Our target is a putative gamma-glutamylcyclotransferase from a Hydrogenedentes bacterium, possibly just one domain of the protein.

Here is its sequence: MNHLVFAYGTLLISGVQEAVLGRAIPGRPDRLRGYRKTTLQDGTDSFPNLAPEADGRVDGRVIEVTQDELNRIDMYEGDLYARHRVTLESGTEAWVYYS

And here is the 90-residue minibinder we start from: MRRIQLYLAFRKDDLSDEEIEMVYDLVEAFNDNGYKAKLRQHKVFPSILTIIAEGPLELEDIKEIMLEEGYDEDSVDKQLENQVLVEEEN

Predicted starting complex, target first:
């Protein structure tokens, strides 16, 4: 079973994809409405995050991944993030990572 | 003014020793040019290095810093495309 993931940060970088997934996946452009980009603090470090915002929009890309690859993305994002189910501007349903 | 939190990710396995040194030099270049920058290695995927930089939202200055350190324009544009966070100014 394959999954769709909406990526808006470093997971879009081909080198990161190669390290995490073992392959590059360019994906297709899409947009998530109702959110804005923000930051998540973890100690002295700041990481990309999303927060609800009624008029917000976030540009990103949808990548199609296997279950094993989804599990590796979970490992990459770590305990700070959770997967959330969203409907993108295109009507595509996908997973997105934010806290 | 407006501020940015920037994340630049690199895969060590794709880089020569000289290119890895360029990553360290880039961290110092950001710190020399009004940014607060540090380098982090991912704990689960240790081949992933990330520069985390915070400072003024001046994308042309950021691009010039990277170009001066030897990165090609196409690579810089890709890195900057989806990494920009905007915070309100004080």
């Amino acid at each position: 079973m394959n999954h769709l993931v909406f990526a808006y940060g470093t997971l879009l970088i081909s080198g990161v994809q190669e390290a995490v997934l073992g392959r590059a996946i360019p994906g297709r452009p899409d947009r998530l409405r109702g959110y804005r980009k923000t930051t998540l603090q973890d100690g002295t470090d700041s990481f990309p995050n999303l927060a609800p915002e009624a008029d917000g929009r976030v540009d990103g890309r949808v990548i199609e991944v296997t279950q094993d690859e989804l599990n590796r993305i979970d490992m990459y994002e770590g305990d700070l993030y959770a997967r959330h189910r969203v409907t993108l501007e295109s009507g595509t349903e996908a997973w997105v990572y934010y806290s | 003014m407006r501020r940015i939190q920037l994340y630049l990710a690199f895969r060590k396995d794709d880089l020569s020793d000289e290119e890895i040194e360029m990553v360290y030099d880039l961290v110092e270049a950001f710190n020399d040019n009004g940014y607060k920058a540090k380098l982090r290695q991912h704990k689960v995927f240790p081949s992933i290095l990330t520069i985390i930089a915070e400072g003024p939202l001046e994308l042309e200055d950021i691009k010039e810093i990277m170009l001066e350190e030897g990165y090609d324009e196409d690579s810089v544009d890709k890195q900057l495309e989806n990494q920009v966070l905007v915070e309100e100014e004080n």

The target's site has two sides. One is a largely greasy helical patch, with Val16, Ala19, Val20, Met75 and Tyr76. The other is a more polar stretch of strand, with Asp45 and Ser46 leading into Phe47 and Pro48.

All the structures are computed, and every effect on binding is a judgment from a predicted interface, with nothing measured. Each variant is built on the best design so far, the incumbent, and compared with it. Mutations are always in the binder, and the residues they touch are the target's.

We begin with p.Arg11Gln and p.Ile52Leu, both in strands. Arg11 lies against target Gly15, Glu18 and Ala19, while Ile52 grazes Ser46 and Phe47. The pair is expected to reduce affinity. Leu52 settles against Asp45 and Phe47, but Gln11 reaches only Gly15, and binder Tyr7 loses a hydrogen bond to Ser46. Either loss could contribute.

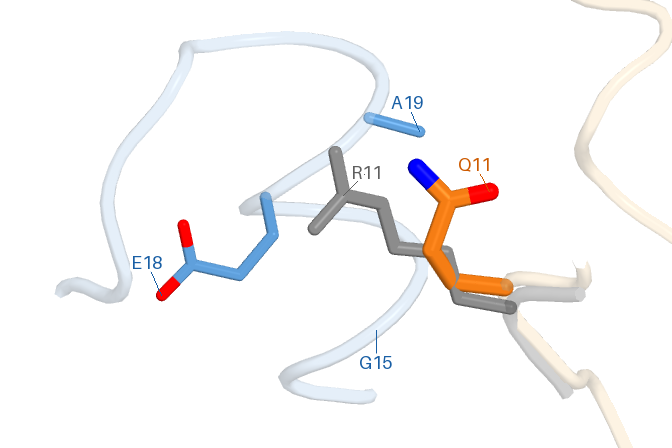
Here is p.Arg11Gln beside target Gly15, Glu18 and Ala19, with the old side chain gray, the new one orange and the target blue. Throughout, dashed lines are the polar contacts of just the one model drawn; some don't hold up in repeat predictions, and the text doesn't count them.

Next, p.Arg11Leu comes with p.Phe45Asn. Phe45 sits in a loop, resting on target Ala19, Val20, Met75 and Tyr76. Affinity is expected to fall sharply. Asn45 finds no stable partner, Leu11 only brushes Ala19, and the binder shifts. A small polar amide is probably a poor substitute for a ring on this greasy patch.

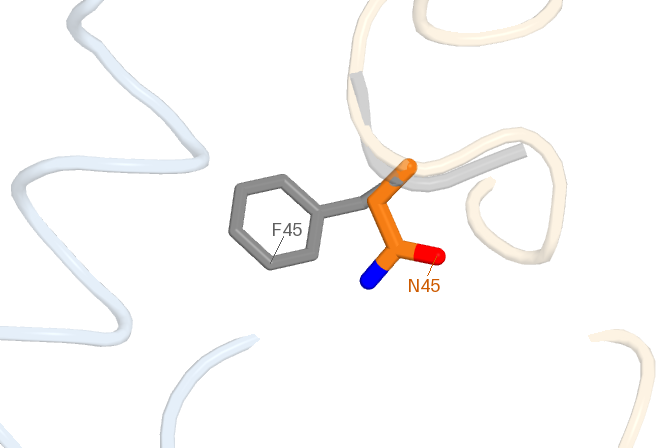
This is p.Phe45Asn, with the old binder overlaid on the new pose and no target residue near enough to draw.

Now take p.Val44Ala and p.Gln79Glu. Val44 leans on target Met75, and helical Gln79 skims Ile13. This variant is expected to reduce affinity greatly. Ala44 hardly reaches Met75, while Glu79 still skims Ile13. Lost hydrophobic contact may matter, as may the added charge.

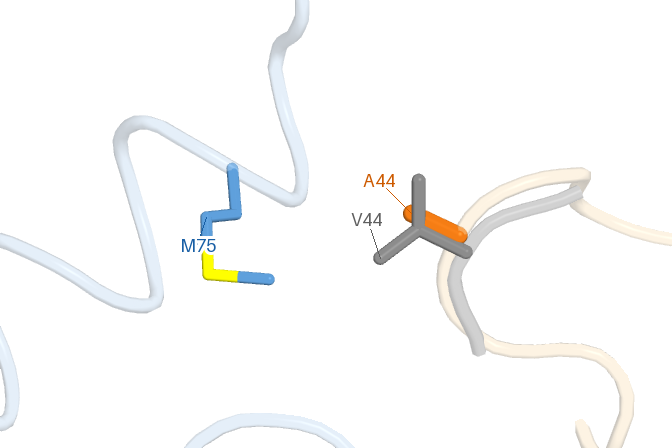
We see p.Val44Ala next to target Met75.

What about p.Ile48Tyr with p.Gln83Tyr? Ile48 projects from a strand onto target Val16, Ala19 and Tyr76; Gln83, in a loop, has no lasting contact. A large drop in affinity is expected. The complex cannot be placed reliably, so we have no new contacts to trust. Tyrosine may simply be too bulky at 48.

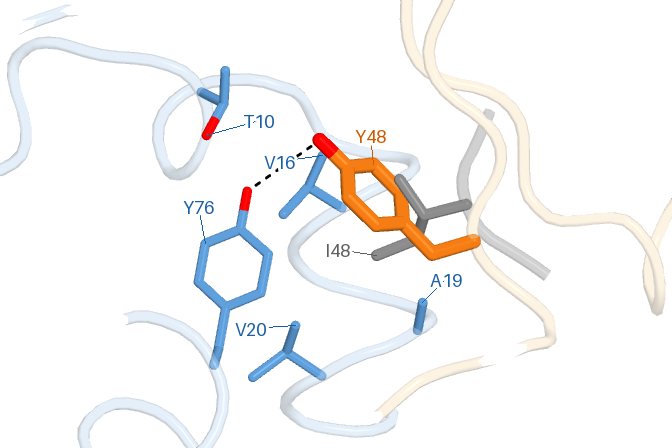
This shows p.Ile48Tyr among target Val16, Ala19, Val20 and Tyr76.

Then come p.Arg40Tyr and p.Glu58Ser. Arg40, on a strand, forms a salt bridge with target Asp45, while loop residue Glu58 makes no regular contact. Together they are expected to reduce affinity. Tyr40 lies against Asp45 and Phe47, and Ser58 stays clear. In this setting, the ring may not repay the lost charge pair.

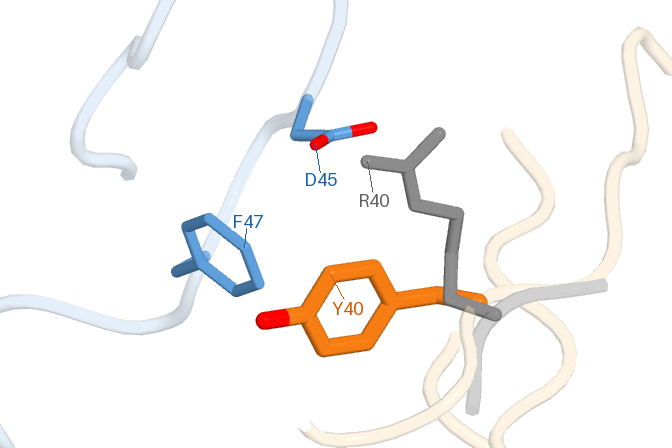
Here p.Arg40Tyr faces target Asp45 and Phe47.

Consider p.Gln5Arg, p.Thr50Ile and p.Gln83Asp. Gln5, in the first strand, touches target Thr39 and hydrogen-bonds to Ser46; the other two have no settled partners. The trio is expected to enhance affinity and becomes the incumbent. The binder repositions, with Arg5 against Ser46 and Ile50 grazing Tyr76. Asp83 meets Ile13 and hydrogen-bonds to the Gly15 backbone. Carboxylates suit backbone NH groups near the start of a helix, so this could be a new anchor, though we cannot apportion credit.

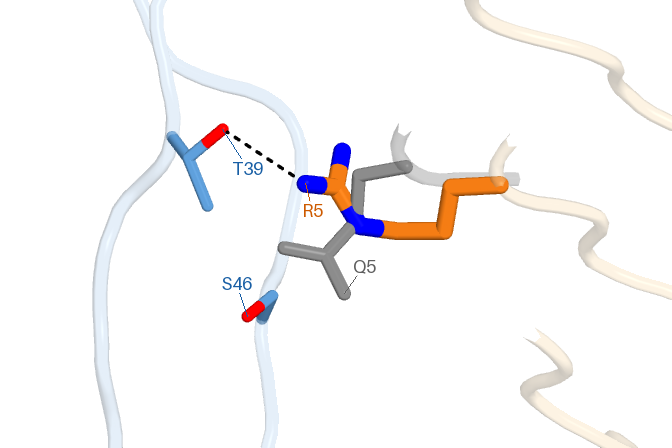
This is p.Gln5Arg beside target Thr39 and Ser46.

On that background, p.Arg40Tyr returns with p.Glu89Leu. Arg40 still pairs with target Asp45, and Glu89, near the chain's end, has no steady partner. This variant is expected to enhance affinity, and both mutations stay. Tyr40 rests on Phe47, binder Glu87 reaches Lys37, and Leu89 remains uninvolved. The shifted pose may favor ring against ring, but the accompanying mutation also differs from before.

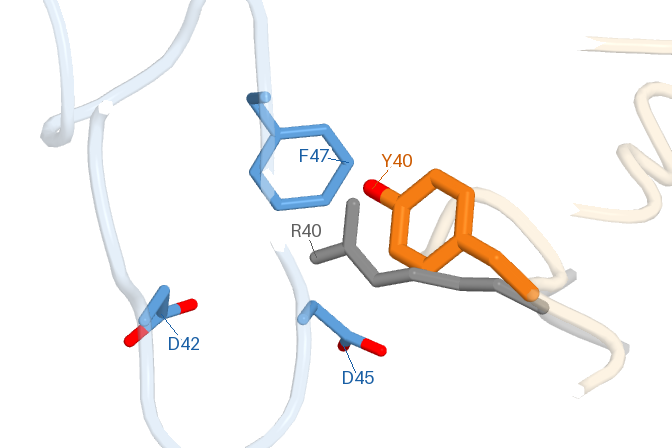
We see p.Arg40Tyr with target Asp42, Asp45 and Phe47.

Next are p.Arg5Tyr and p.Arg11Lys. In the incumbent, Arg5 hydrogen-bonds to target Thr39 and touches Ser46, while Arg11 meets Gly15 and Glu18. The expected result is much lower affinity. Tyr5 touches Thr39 and Ser46 without the hydrogen bond, and Lys11 scarcely reaches Glu18. Perhaps a flexible donor suits these hydroxyls better than a rigid ring.

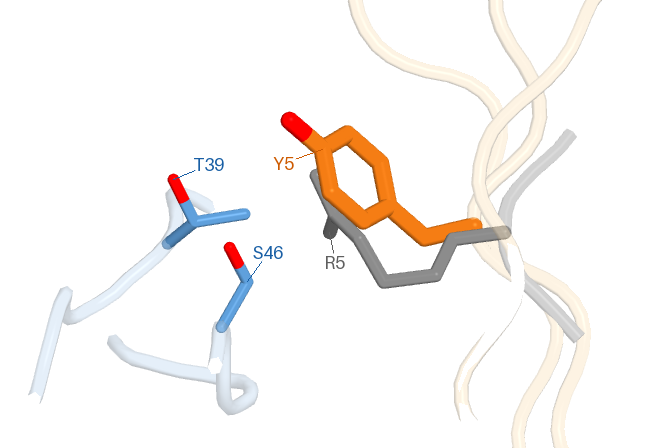
Here p.Arg5Tyr sits by target Thr39 and Ser46.

Now p.Arg11Thr joins p.Asn82Thr. Arg11 touches the same residues, and helical Asn82 shares a backbone-to-backbone hydrogen bond with target Ser14. Affinity is expected to stay about level, so the incumbent stands. Thr82 keeps that bond, which needs no particular side chain. Thr11 only grazes Gly15, suggesting that arginine is dispensable there.

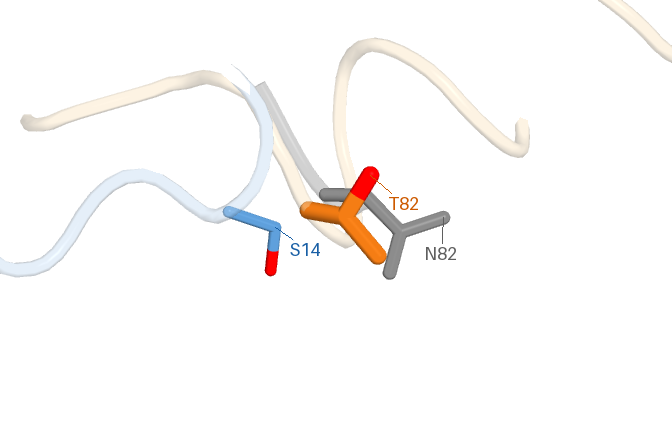
This shows p.Asn82Thr next to target Ser14.

Take p.Ala9Met with p.Glu58Thr. Ala9, in the first strand, touches target Ile13, and Glu58 remains off the interface. The pair is expected to enhance affinity and is carried forward. Met9 spreads across Ile13, Gly15 and Val16, although binder Arg11 lets go of Gly15 and Glu18. Thr58 makes no stable contact, so the likelier explanation is methionine filling hydrophobic space that alanine leaves open.

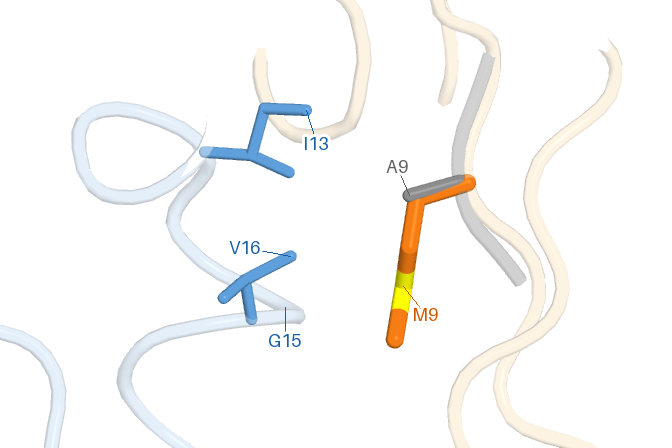
Here p.Ala9Met meets target Ile13, Gly15 and Val16.

We turn to p.Tyr40Val and p.Ile48Trp. Tyr40 rests on target Phe47, and Ile48 on Val16, Ala19 and Tyr76. These mutations are expected to reduce affinity substantially. Val40 touches Asp45 instead, Trp48 misses Tyr76, and binder Tyr7 loses its backbone bond to Ser46. The large indole may be prying the surfaces apart.

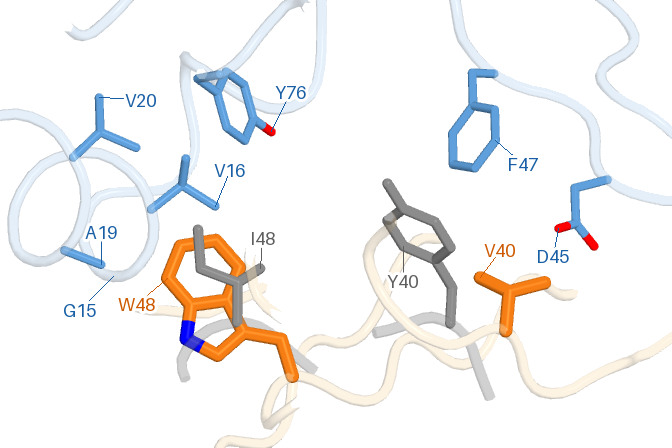
We see p.Ile48Trp and p.Tyr40Val with target Val16, Ala19, Asp45, Phe47 and Tyr76.

How about p.Asp83Val with p.Leu85Tyr? Asp83 bonds to the target's Gly15 backbone, and Leu85, on a strand, covers Gly9, Thr10 and Ile13. Expected affinity drops steeply. Tyr85 gains hydrogen bonds to Lys37 and the Tyr8 backbone, but Val83 cannot keep aspartate's bond, and binder Glu87 loses its salt bridge to Lys37. The new bonds apparently do not compensate.

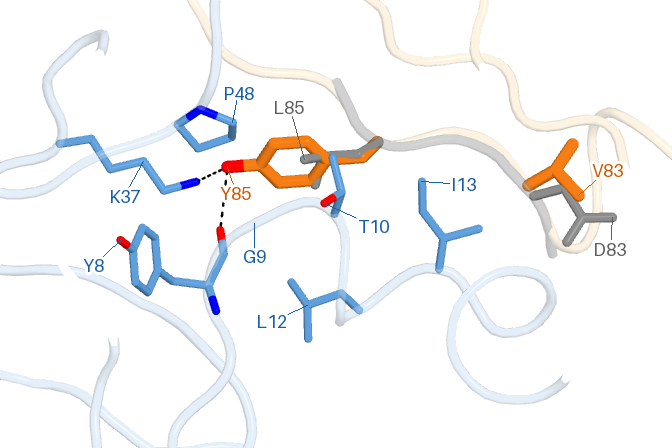
This shows p.Leu85Tyr and p.Asp83Val near target Tyr8, Gly9, Ile13 and Lys37.

Now p.Leu85Tyr accompanies p.Tyr7Lys and p.Ile48Val. Tyr7, in the first strand, touches target Thr10, Phe47 and Pro48 and hydrogen-bonds to the Ser46 backbone; Ile48 and Leu85 sit as before. This combination is expected to reduce affinity severely. Lys7 retains only the hydrogen bond, Val48 just brushes Val16 and Ala19, and Tyr85 repeats its two bonds. Thinner packing at 7 and 48 is a plausible cause.

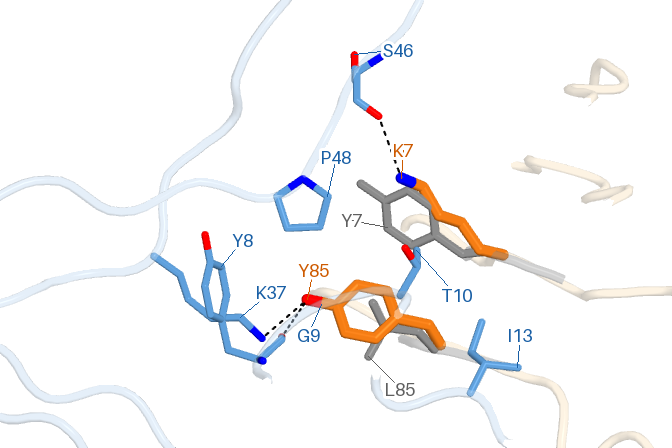
Here are p.Leu85Tyr and p.Tyr7Lys with target Tyr8, Thr10, Lys37, Ser46 and Pro48.

Next, p.Tyr7Phe pairs with p.Lys38Met. Besides Tyr7's contacts, this involves strand residue Lys38, which hydrogen-bonds to target Thr44 and forms a salt bridge with Asp45. The variant is expected to reduce affinity. Both new side chains stay against their neighbors, but all three polar links vanish, suggesting that shape alone is insufficient here.

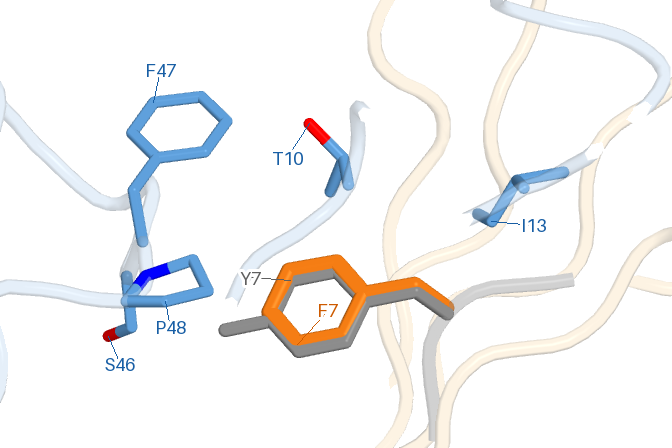
This is p.Tyr7Phe among target Thr10, Ser46, Phe47 and Pro48.

Then we have p.Phe45Trp and p.Ile52Ser. Phe45 now nestles among target Val20, Arg72, Met75 and Tyr76, while Ile52 skims Ser46 and Phe47. Lower affinity is expected. Trp45 keeps those neighbors and bonds to the Ala19 backbone, but Ser52 detaches, binder Val44 leaves Met75, and binder Tyr7 loses its Ser46 bond. The bigger ring may displace nearby contacts.

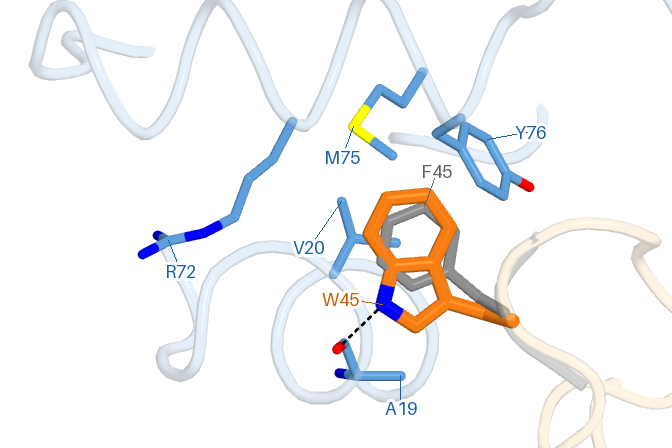
We see p.Phe45Trp with target Ala19, Val20, Arg72, Met75 and Tyr76.

Consider p.Tyr7Ile with p.Leu85Ser. Tyr7 spans target Thr10, Ser46, Phe47 and Pro48, and Leu85 covers Gly9, Thr10 and Ile13. The pair is expected to reduce affinity markedly. Ile7 touches Thr10, Ile13 and Pro48 but gives up Ser46 and Phe47, while Ser85 keeps only Ile13. Both probably cover too little surface.

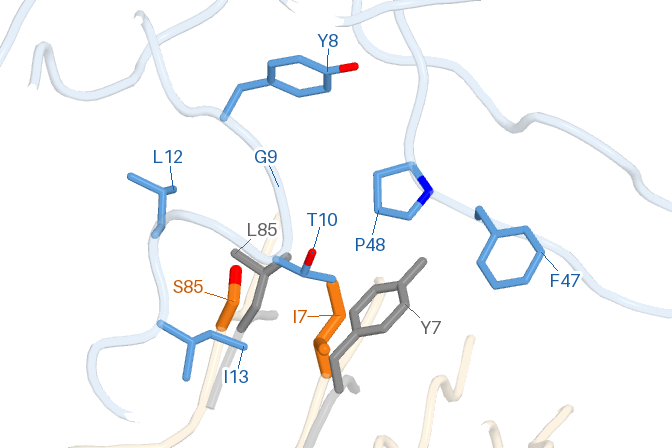
Here p.Tyr7Ile and p.Leu85Ser face target Gly9, Thr10, Ile13, Phe47 and Pro48.

Now take p.Tyr7Val, p.Asn82Tyr and p.Leu85Thr. Tyr7 and Leu85 start from those same contacts, and Asn82 from its backbone bond to target Ser14. A major loss of affinity is expected. Tyr82 still bonds to Ser14, but Val7 merely grazes Thr10 and Ile13, and Thr85 holds only Ile13. Again, short side chains seem to leave gaps.

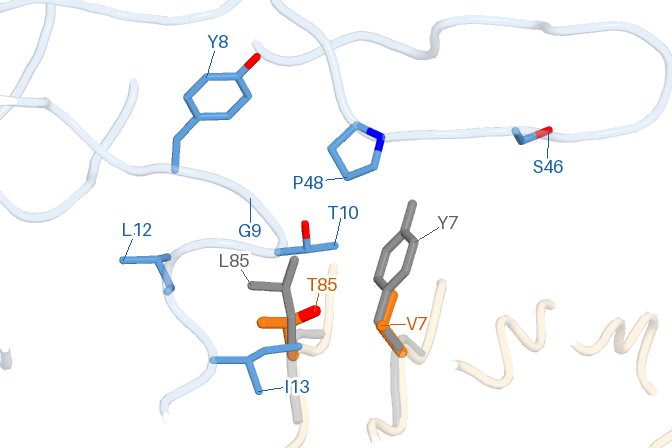
This shows p.Leu85Thr and p.Tyr7Val near target Gly9, Thr10, Ile13, Ser46 and Pro48.

The best design therefore carries p.Gln5Arg, p.Ala9Met, p.Arg40Tyr, p.Thr50Ile, p.Glu58Thr, p.Gln83Asp and p.Glu89Leu. Its interface is confidently modelled, and its expected affinity is far above the starting design's.

Its sequence is: MRRIRLYLMFRKDDLSDEEIEMVYDLVEAFNDNGYKAKLYQHKVFPSILIIIAEGPLTLEDIKEIMLEEGYDEDSVDKQLENDVLVEELN

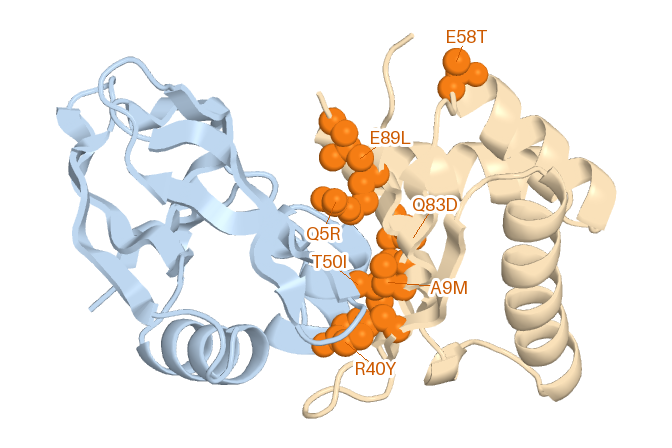
The whole complex shows the target in pale blue, the binder in pale orange and the changed side chains as orange spheres.

So what does this target want? Because mutations came in groups, the preferences are inferences. On its greasy side, the predictions favor well-fitted hydrophobic residues in the binder: methionine at 9, valine at 44, phenylalanine at 45 and isoleucine at 48, with leucine at 85 over target Gly9, Thr10 and Ile13.

Along the target's strand, they favor tyrosine at binder position 7 for both ring and hydroxyl, and tyrosine at 40 in the final pose. They also favor charged binder residues with partners: Arg5 with target Thr39, Lys38 with Asp45, Asp83 with the Gly15 backbone, and Glu87 with Lys37. Binder positions 11 and 82 appear more forgiving.

The predictions argue against shrinking binder positions 7, 44, 45, 48 or 85, forcing larger rings into 45, 48 or 85, and trading the polar anchors for grease.